Biochemist: How does a binder cover an oily strip of phenylalanine and methionine while satisfying the charges around it? That is the problem posed by this site on an MPN domain-containing protein from Sphingomonadales.

The target sequence is: MSARSAERIELLDDSIEVERTFICFRRAMTQMLRGQLVQRPILSNDQMLLDYLRSRMAFEPIEQLRVLFLNAGNELIGDEVLGVGSVSGVYASPREILKRCLDLGATAILLVHNHPSGCSKPSHADRELTEKIARAASCLNVVVHDHLIVARNGTTSFRKAGYL

The starting minibinder is: GLTDEEKEEKIRQVLYKAVELAYDYDDNKGKMTIDEQIDVLLSIFEGAHREVAKYAVTENDYEFLRIVQEQIDKLKKLKKKRAQ

Co-folded model of the target and the binder:
């Protein structure tokens, strides 16, 4: 291995090590924020919830739909990614979401979705998916409290924006 | 002093700030050398560790401190290696 090639490998190793410390720190922060969310009522405008969700999702390079499952006291009983991005947007099955509601005993959910672009503005597809889920949830007496779009630059609440 | 609940509230405020600093670092790291990245991350990690340590009460708090101290140690070791 030439001296120039060994130097390039060493610089890459250092860059990877730095990135891994940042990933570990981010995960540790997220775990603490999640630990404080359990055993308390969840409100869609709670700054701690928004910080947790930004920490959890805003670094993700692809769009995901995360569903927070809540009991009658609005305590967190499930936290699952149930939709992933494609060329036409985030896909999620209302059937799968509501099956998980029944399996967990959830009476309410929060929908959370990230925009890797950094902009929290809802797309037309985001609004259509939310309407589908809300209609299906209504049929089963499951409340969709809100849909939050999380981006590095901020968050958007569907309920505050009038889409729910 | 502060009750355990009040200490957890203080820690929450520290973590809120740490999240904002992490975003700022991530957005700007492409403009930084590796040595600049190390220095910025050490500042963030040490700041968060110091502030959480003031109020730690739960096992999760102590686990955070342990994990973050490990990352601080790794970065300090790397910084020392690169200075040679």
């Amino acid at each position: 291995m030439s001296a120039r090639s060994a130097e390039r490998i060493e610089l890459l190793d250092d860059s990877i090590e730095v990135e891994r410390t940042f990933i570990c720190f981010r995960r540790a922060m997220t775990q603490m924020l999640r630990g404080q969310l359990v055993q308390r009522p969840i409100l869609s405008n709670d700054q701690m919830l928004l910080d947790y969700l930004r920490s959890r999702m805003a670094f993700e390079p692809i769009e995901q739909l995360r569903v927070l499952f809540l009991n009658a006291g609005n305590e967190l009983i499930g936290d699952e990614v149930l939709g992933v991005g494609s060329v036409s947007g985030v896909y999620a099955s209302p059937r799968e979401i509501l099956k998980r509601c029944l399996d967990l005993g959830a009476t309410a959910i929060l929908l959370v979705h990230n925009h890797p672009s950094g902009c929290s503005k809802p797309s037309h597809a985001d609004r259509e998916l939310t309407e589908k889920i809300a209609r299906a949830a209504s049929c089963l007496n499951v409340v969709v409290h809100d849909h939050l779009i999380v981006a590095r630059n901020g968050t958007t609440s569907f309920r505050k924006a009038g889409y729910l | 002093g502060l009750t355990d609940e009040e200490k957890e509230e203080k820690i929450r405020q520290v973590l809120y700030k740490a999240v904002e600093l992490a975003y700022d670092y991530d957005d700007n790291k492409g403009k930084m050398t590796i040595d600049e990245q190390i220095d910025v991350l050490l500042s963030i990690f040490e700041g968060a560790h110091r502030e959480v340590a003031k109020y730690a009460v739960t096992e999760n708090d102590y686990e955070f401190l342990r994990i973050v101290q490990e990352q601080i140690d790794k970065l300090k070791k790397l910084k020392k290696k690169r200075a040679q």

Structural biologist: It presents three helices to the site. Every structure and binding effect here comes from a computational model's assessment of the interface, and none is measured. Each mutant is compared with the parent sequence, the best binder so far.

Biochemist: What do R12->K and R82->G do?

Structural biologist: Binder R12 hydrogen-bonds to target Q36, touches M48 and sits near the like-charged R40, while binder R82 pairs with target D14. Predicted binding is about the same, so the parent sequence stays. K12 keeps only M48 and G82 has no steady contact, suggesting those polar links are dispensable.

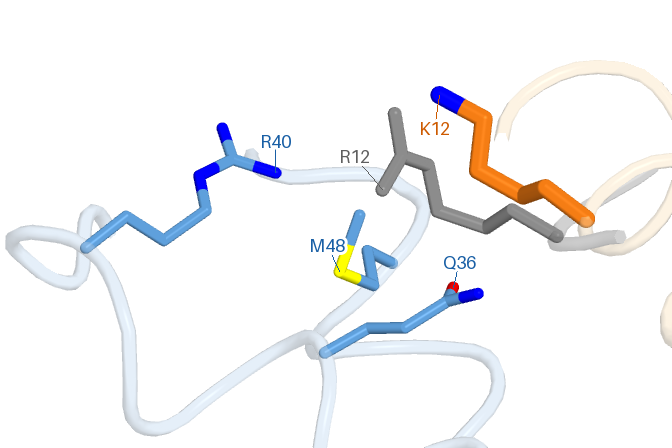
R12->K, with the old side chain gray, the new one orange, and target Q36, R40 and M48 blue. Only one of the repeated predictions is pictured each time, with dashes for its possible hydrogen bonds; the text goes by what most predictions agree on, which may be fewer bonds.

Biochemist: And A22->T with Y23->L?

Structural biologist: In helix 1, A22 touches target F22, while Y23 lies against R54, A58 and F59 and hydrogen-bonds to the target backbone. This mutant is a better predicted binder and becomes the parent sequence. T22 reaches target F22, F25 and F59, and L23 keeps F59. A better fit to the aromatic patch may outweigh the lost hydrogen bonds, though neither mutation can be credited alone.

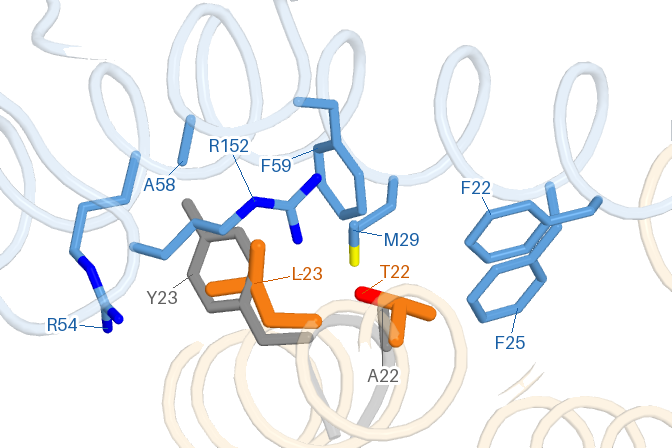
Y23->L and A22->T beside target F22, F25, R54 and F59.

Biochemist: What about E20->D?

Structural biologist: E20 forms a salt bridge with target R54. The modelled interaction gets stronger, and the mutation is kept. D20 makes the same bridge, so that contact alone doesn't explain the gain. Nearby, binder R12 regains its hydrogen bond to target Q36.

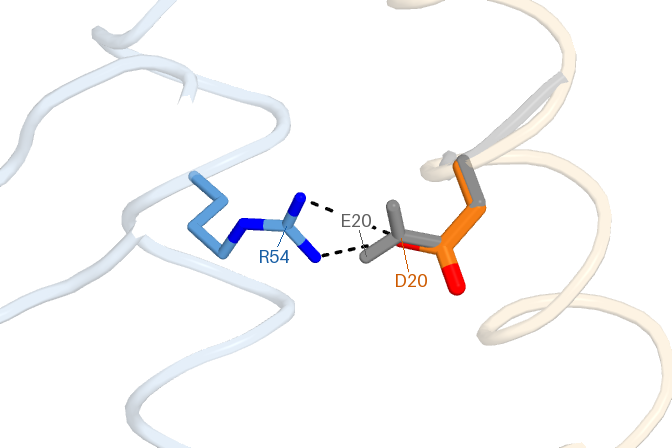
E20->D beside target R54.

Biochemist: How does V19->Y fare?

Structural biologist: V19, in helix 1, rests against target M29 and R54. The mutant is a far poorer predicted binder and is dropped. Tyrosine hydrogen-bonds to the R54 backbone but leaves M29, and binder Y16 loses target L33, Q47 and M48. The ring is probably too bulky here.

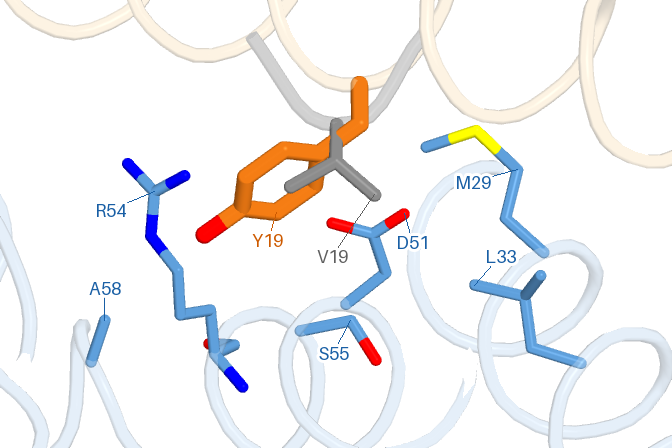
V19->Y among target M29, R54 and S55.

Biochemist: And V19->N together with E5->W?

Structural biologist: V19 again starts against target M29 and R54, and E5 has no steady partner. The pair is expected to hurt and is set aside. N19 keeps M29, W5 grazes target R40 and N45, and binder Y16 loses the same contacts. A polar amide may suit this spot less than valine does, although the tryptophan could contribute.

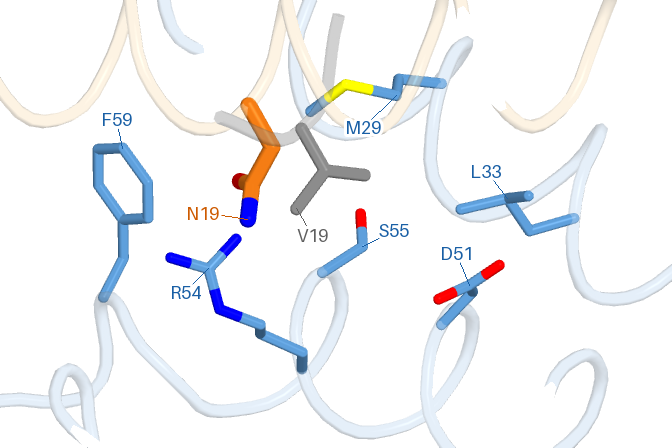
V19->N among target M29, L33 and R54.

Biochemist: What happens with Q37->V and F64->V?

Structural biologist: Q37 only brushes target V18, whereas F64, in helix 3, spans F25, A28, M29 and M32. The modelled interaction gets much weaker, so neither is kept. V37 remains peripheral, and V64 touches target A28, Q31 and M32 but misses F25 and M29. Losing the ring's hydrophobic coverage is the likelier cause.

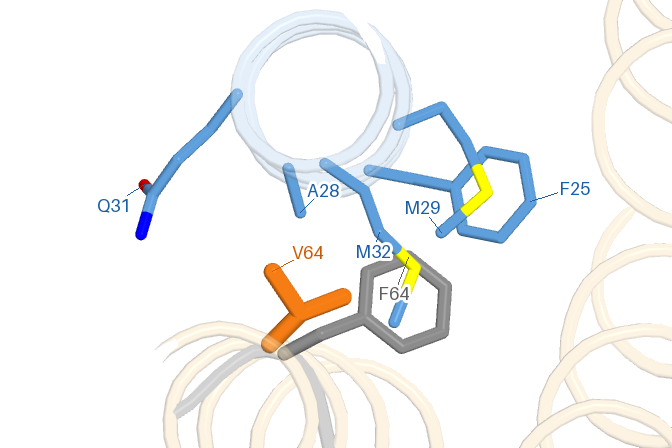
F64->V against target F25, A28, M29, Q31 and M32.

Biochemist: What does I34->F do?

Structural biologist: I34, in helix 2, meets target D14 and S15. Predicted binding hardly moves, and isoleucine stays. The ring touches target L11 and S15, apparently an even trade.

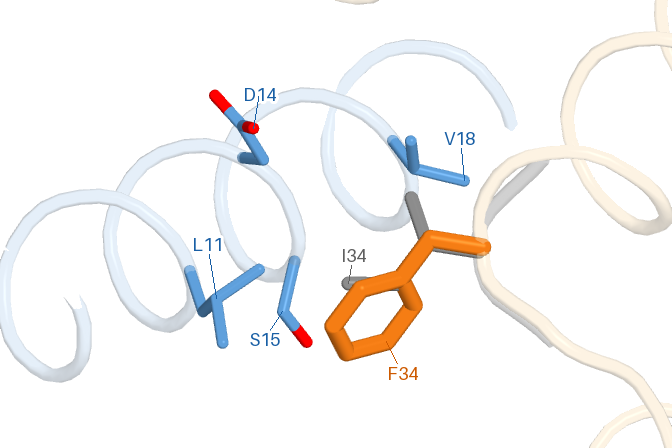
I34->F near target L11, D14 and S15.

Biochemist: And A18->S with I67->T?

Structural biologist: A18 touches target F25, and I67 touches target A28. The pair is expected to make little difference and isn't adopted. Both contacts persist and S18 adds target M29, so small hydroxyl-bearing side chains seem tolerated.

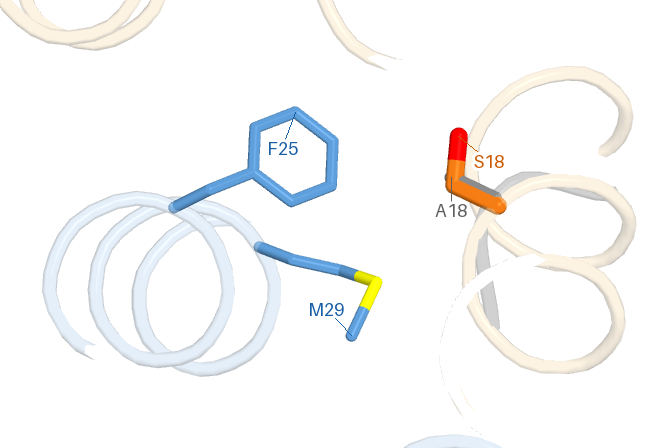
A18->S beside target F25 and M29.

Biochemist: How about D26->H?

Structural biologist: D26, in helix 1, lies on target F22 and F59 and pairs with R152. The mutant is a poorer predicted binder, so aspartate remains. Histidine keeps both rings but loses the salt bridge, and binder Y16 slips off target L33 and M48. Either the lost charge or the added bulk could matter.

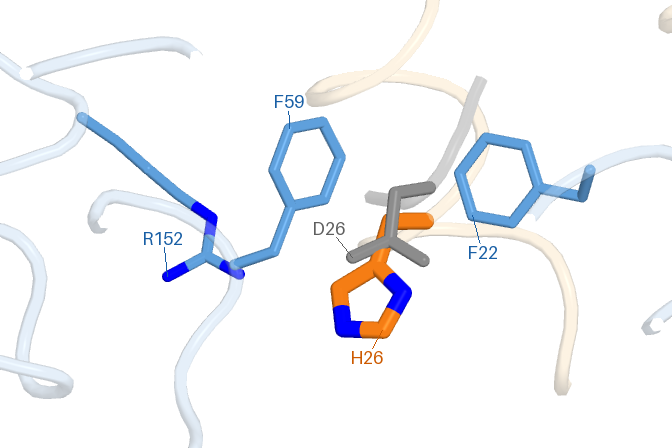
D26->H beside target F22, F59 and R152.

Biochemist: What comes of I34->V?

Structural biologist: I34 contacts target D14 and S15. The modelled interaction holds steady, as does the parent sequence. Valine keeps only S15, so size appears to matter little here.

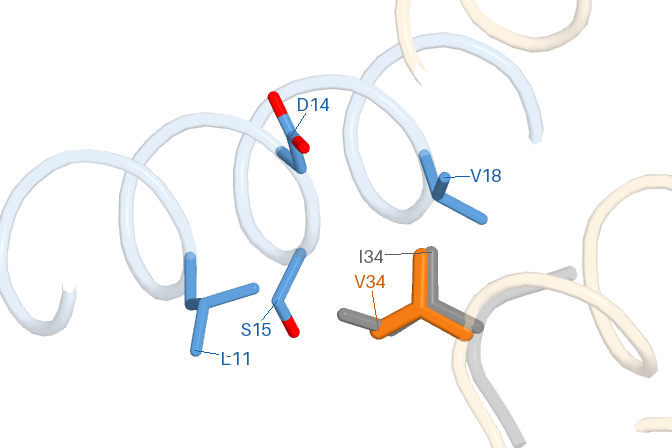
I34->V near target D14 and S15.

Biochemist: And Y16->R with T22->A?

Structural biologist: Y16 lies against target L33, Q47, M48 and D51, hydrogen-bonding to the M48 backbone, and T22 touches target F22, F25 and F59. Together the mutations are expected to help, and both enter the parent sequence. R16 keeps Q47 and forms a salt bridge with D51, while the restored A22 keeps F22 and F59. The new charge pair is a plausible reason, though its effect isn't isolated.

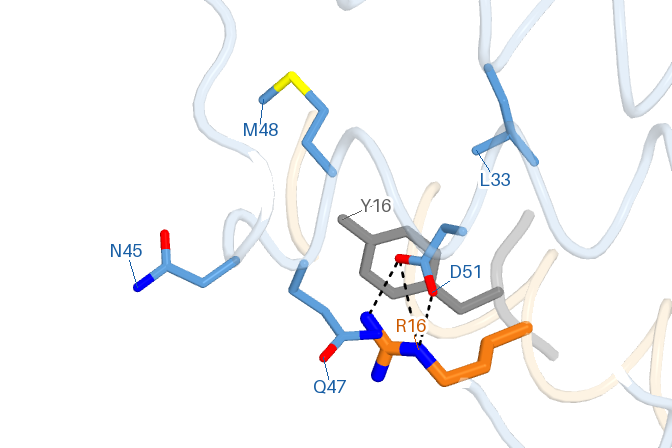
Y16->R among target L33, Q47, M48 and D51.

Biochemist: What about D26->N with S43->K?

Structural biologist: D26 still meets target F22, F59 and R152, and S43 has no steady contact. Predicted binding is essentially unchanged, and neither is retained. N26 keeps the rings without the salt bridge, and K43 finds no partner. Lost charge alone therefore seems not to explain the histidine result; shape may count more.

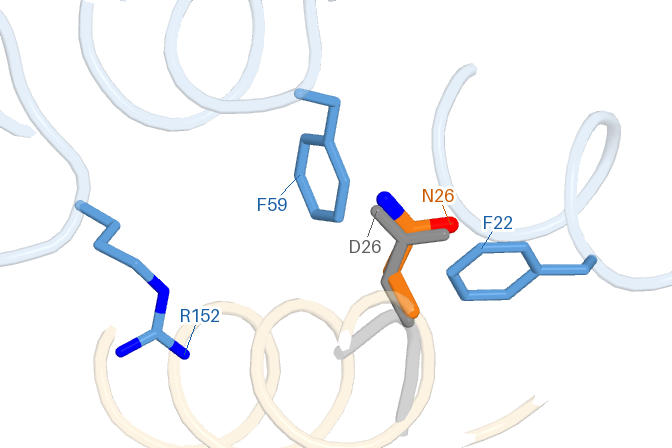
D26->N beside target F22, F59 and R152.

Biochemist: And S43->K with E8->A?

Structural biologist: S43 is off the interface, while E8 touches target Q36 and pairs with R40. This is a comparable predicted binder, so the parent sequence stands. A8 preserves a backbone hydrogen bond to Q36, and binder E5 takes over R40, perhaps compensating.

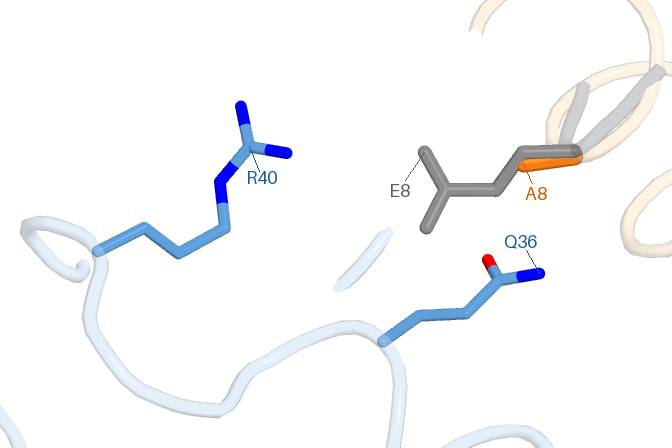
E8->A near target Q36 and R40.

Biochemist: What do D20->E and D27->E do?

Structural biologist: These aspartates pair with target R54 and R152, respectively. The modelled interaction is about as strong, and both aspartates stay. E20 keeps its bridge, while E27 scarcely reaches R152. Aspartate's earlier advantage at position 20 may thus depend on the surrounding sequence.

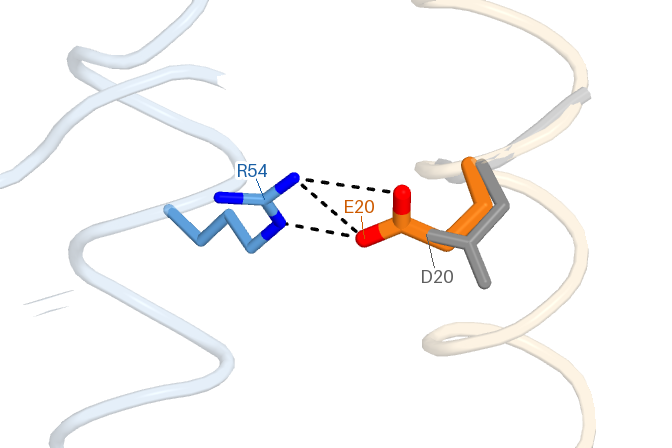
D20->E beside target R54.

Biochemist: How does E8->A fare alongside V14->I?

Structural biologist: E8 engages target Q36 and R40, and V14 has no steady partner. Little change in binding is expected, and neither is carried forward. A8 keeps the backbone hydrogen bond and I14 stays off the target. No replacement bridge to R40 appears, suggesting that pairing is optional.

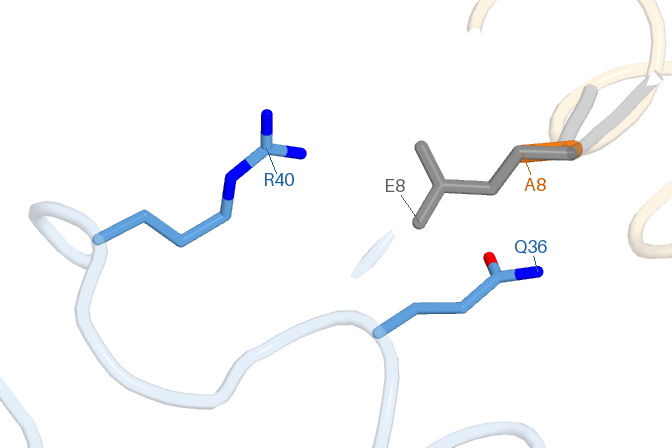
E8->A with target Q36 and R40.

Biochemist: And I44->L?

Structural biologist: I44, in helix 2, leans on target F25. Predicted binding stays level, and isoleucine remains. Leucine touches the same ring, presumably offering similar hydrophobic surface.

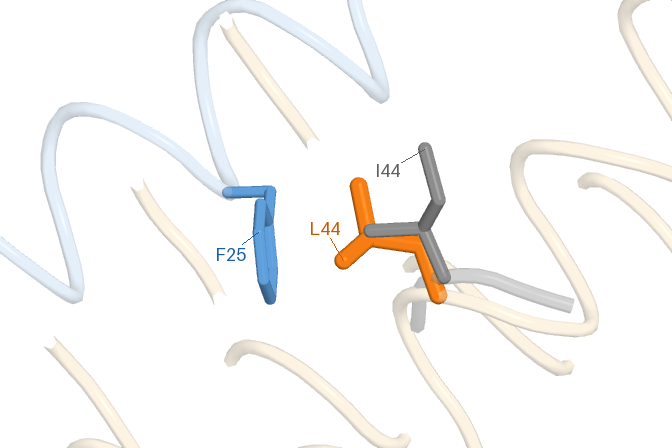
I44->L against target F25.

Biochemist: Which sequence comes out best overall?

Structural biologist: The one carrying Y16->R, E20->D and Y23->L, a far better predicted binder than the start, with a confidently modelled interface.

Its sequence is: GLTDEEKEEKIRQVLRKAVDLALDYDDNKGKMTIDEQIDVLLSIFEGAHREVAKYAVTENDYEFLRIVQEQIDKLKKLKKKRAQ

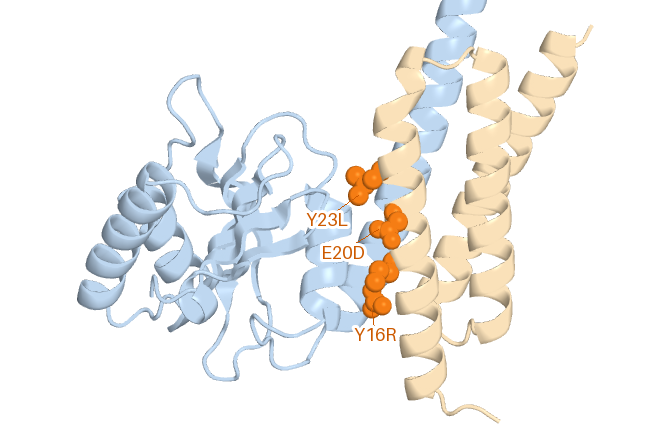
The final complex, with the target pale blue, the binder pale orange and side chains that differ from the start as orange spheres.

Biochemist: So what does this target want from a binder?

Structural biologist: The predictions favor hydrophobic cover for target F22, F25, M29, M32 and F59. On the binder, that means a compact nonpolar V19, a large aromatic F64, and leucine at 23 beside a small residue at 22. Binder L15, L41 and F45 add to this surface but are untested, and position 44 accepts isoleucine or leucine.

Around that core they favor complementary charges: arginine at 16 facing target D51, and an acid at 20 facing target R54. Binder position 26 takes aspartate or asparagine, while 8, 34 and 82 look permissive. They argue against histidine at 26, tyrosine at 19 and, on the evidence of paired mutations, a polar residue at 19 or a small one at 64.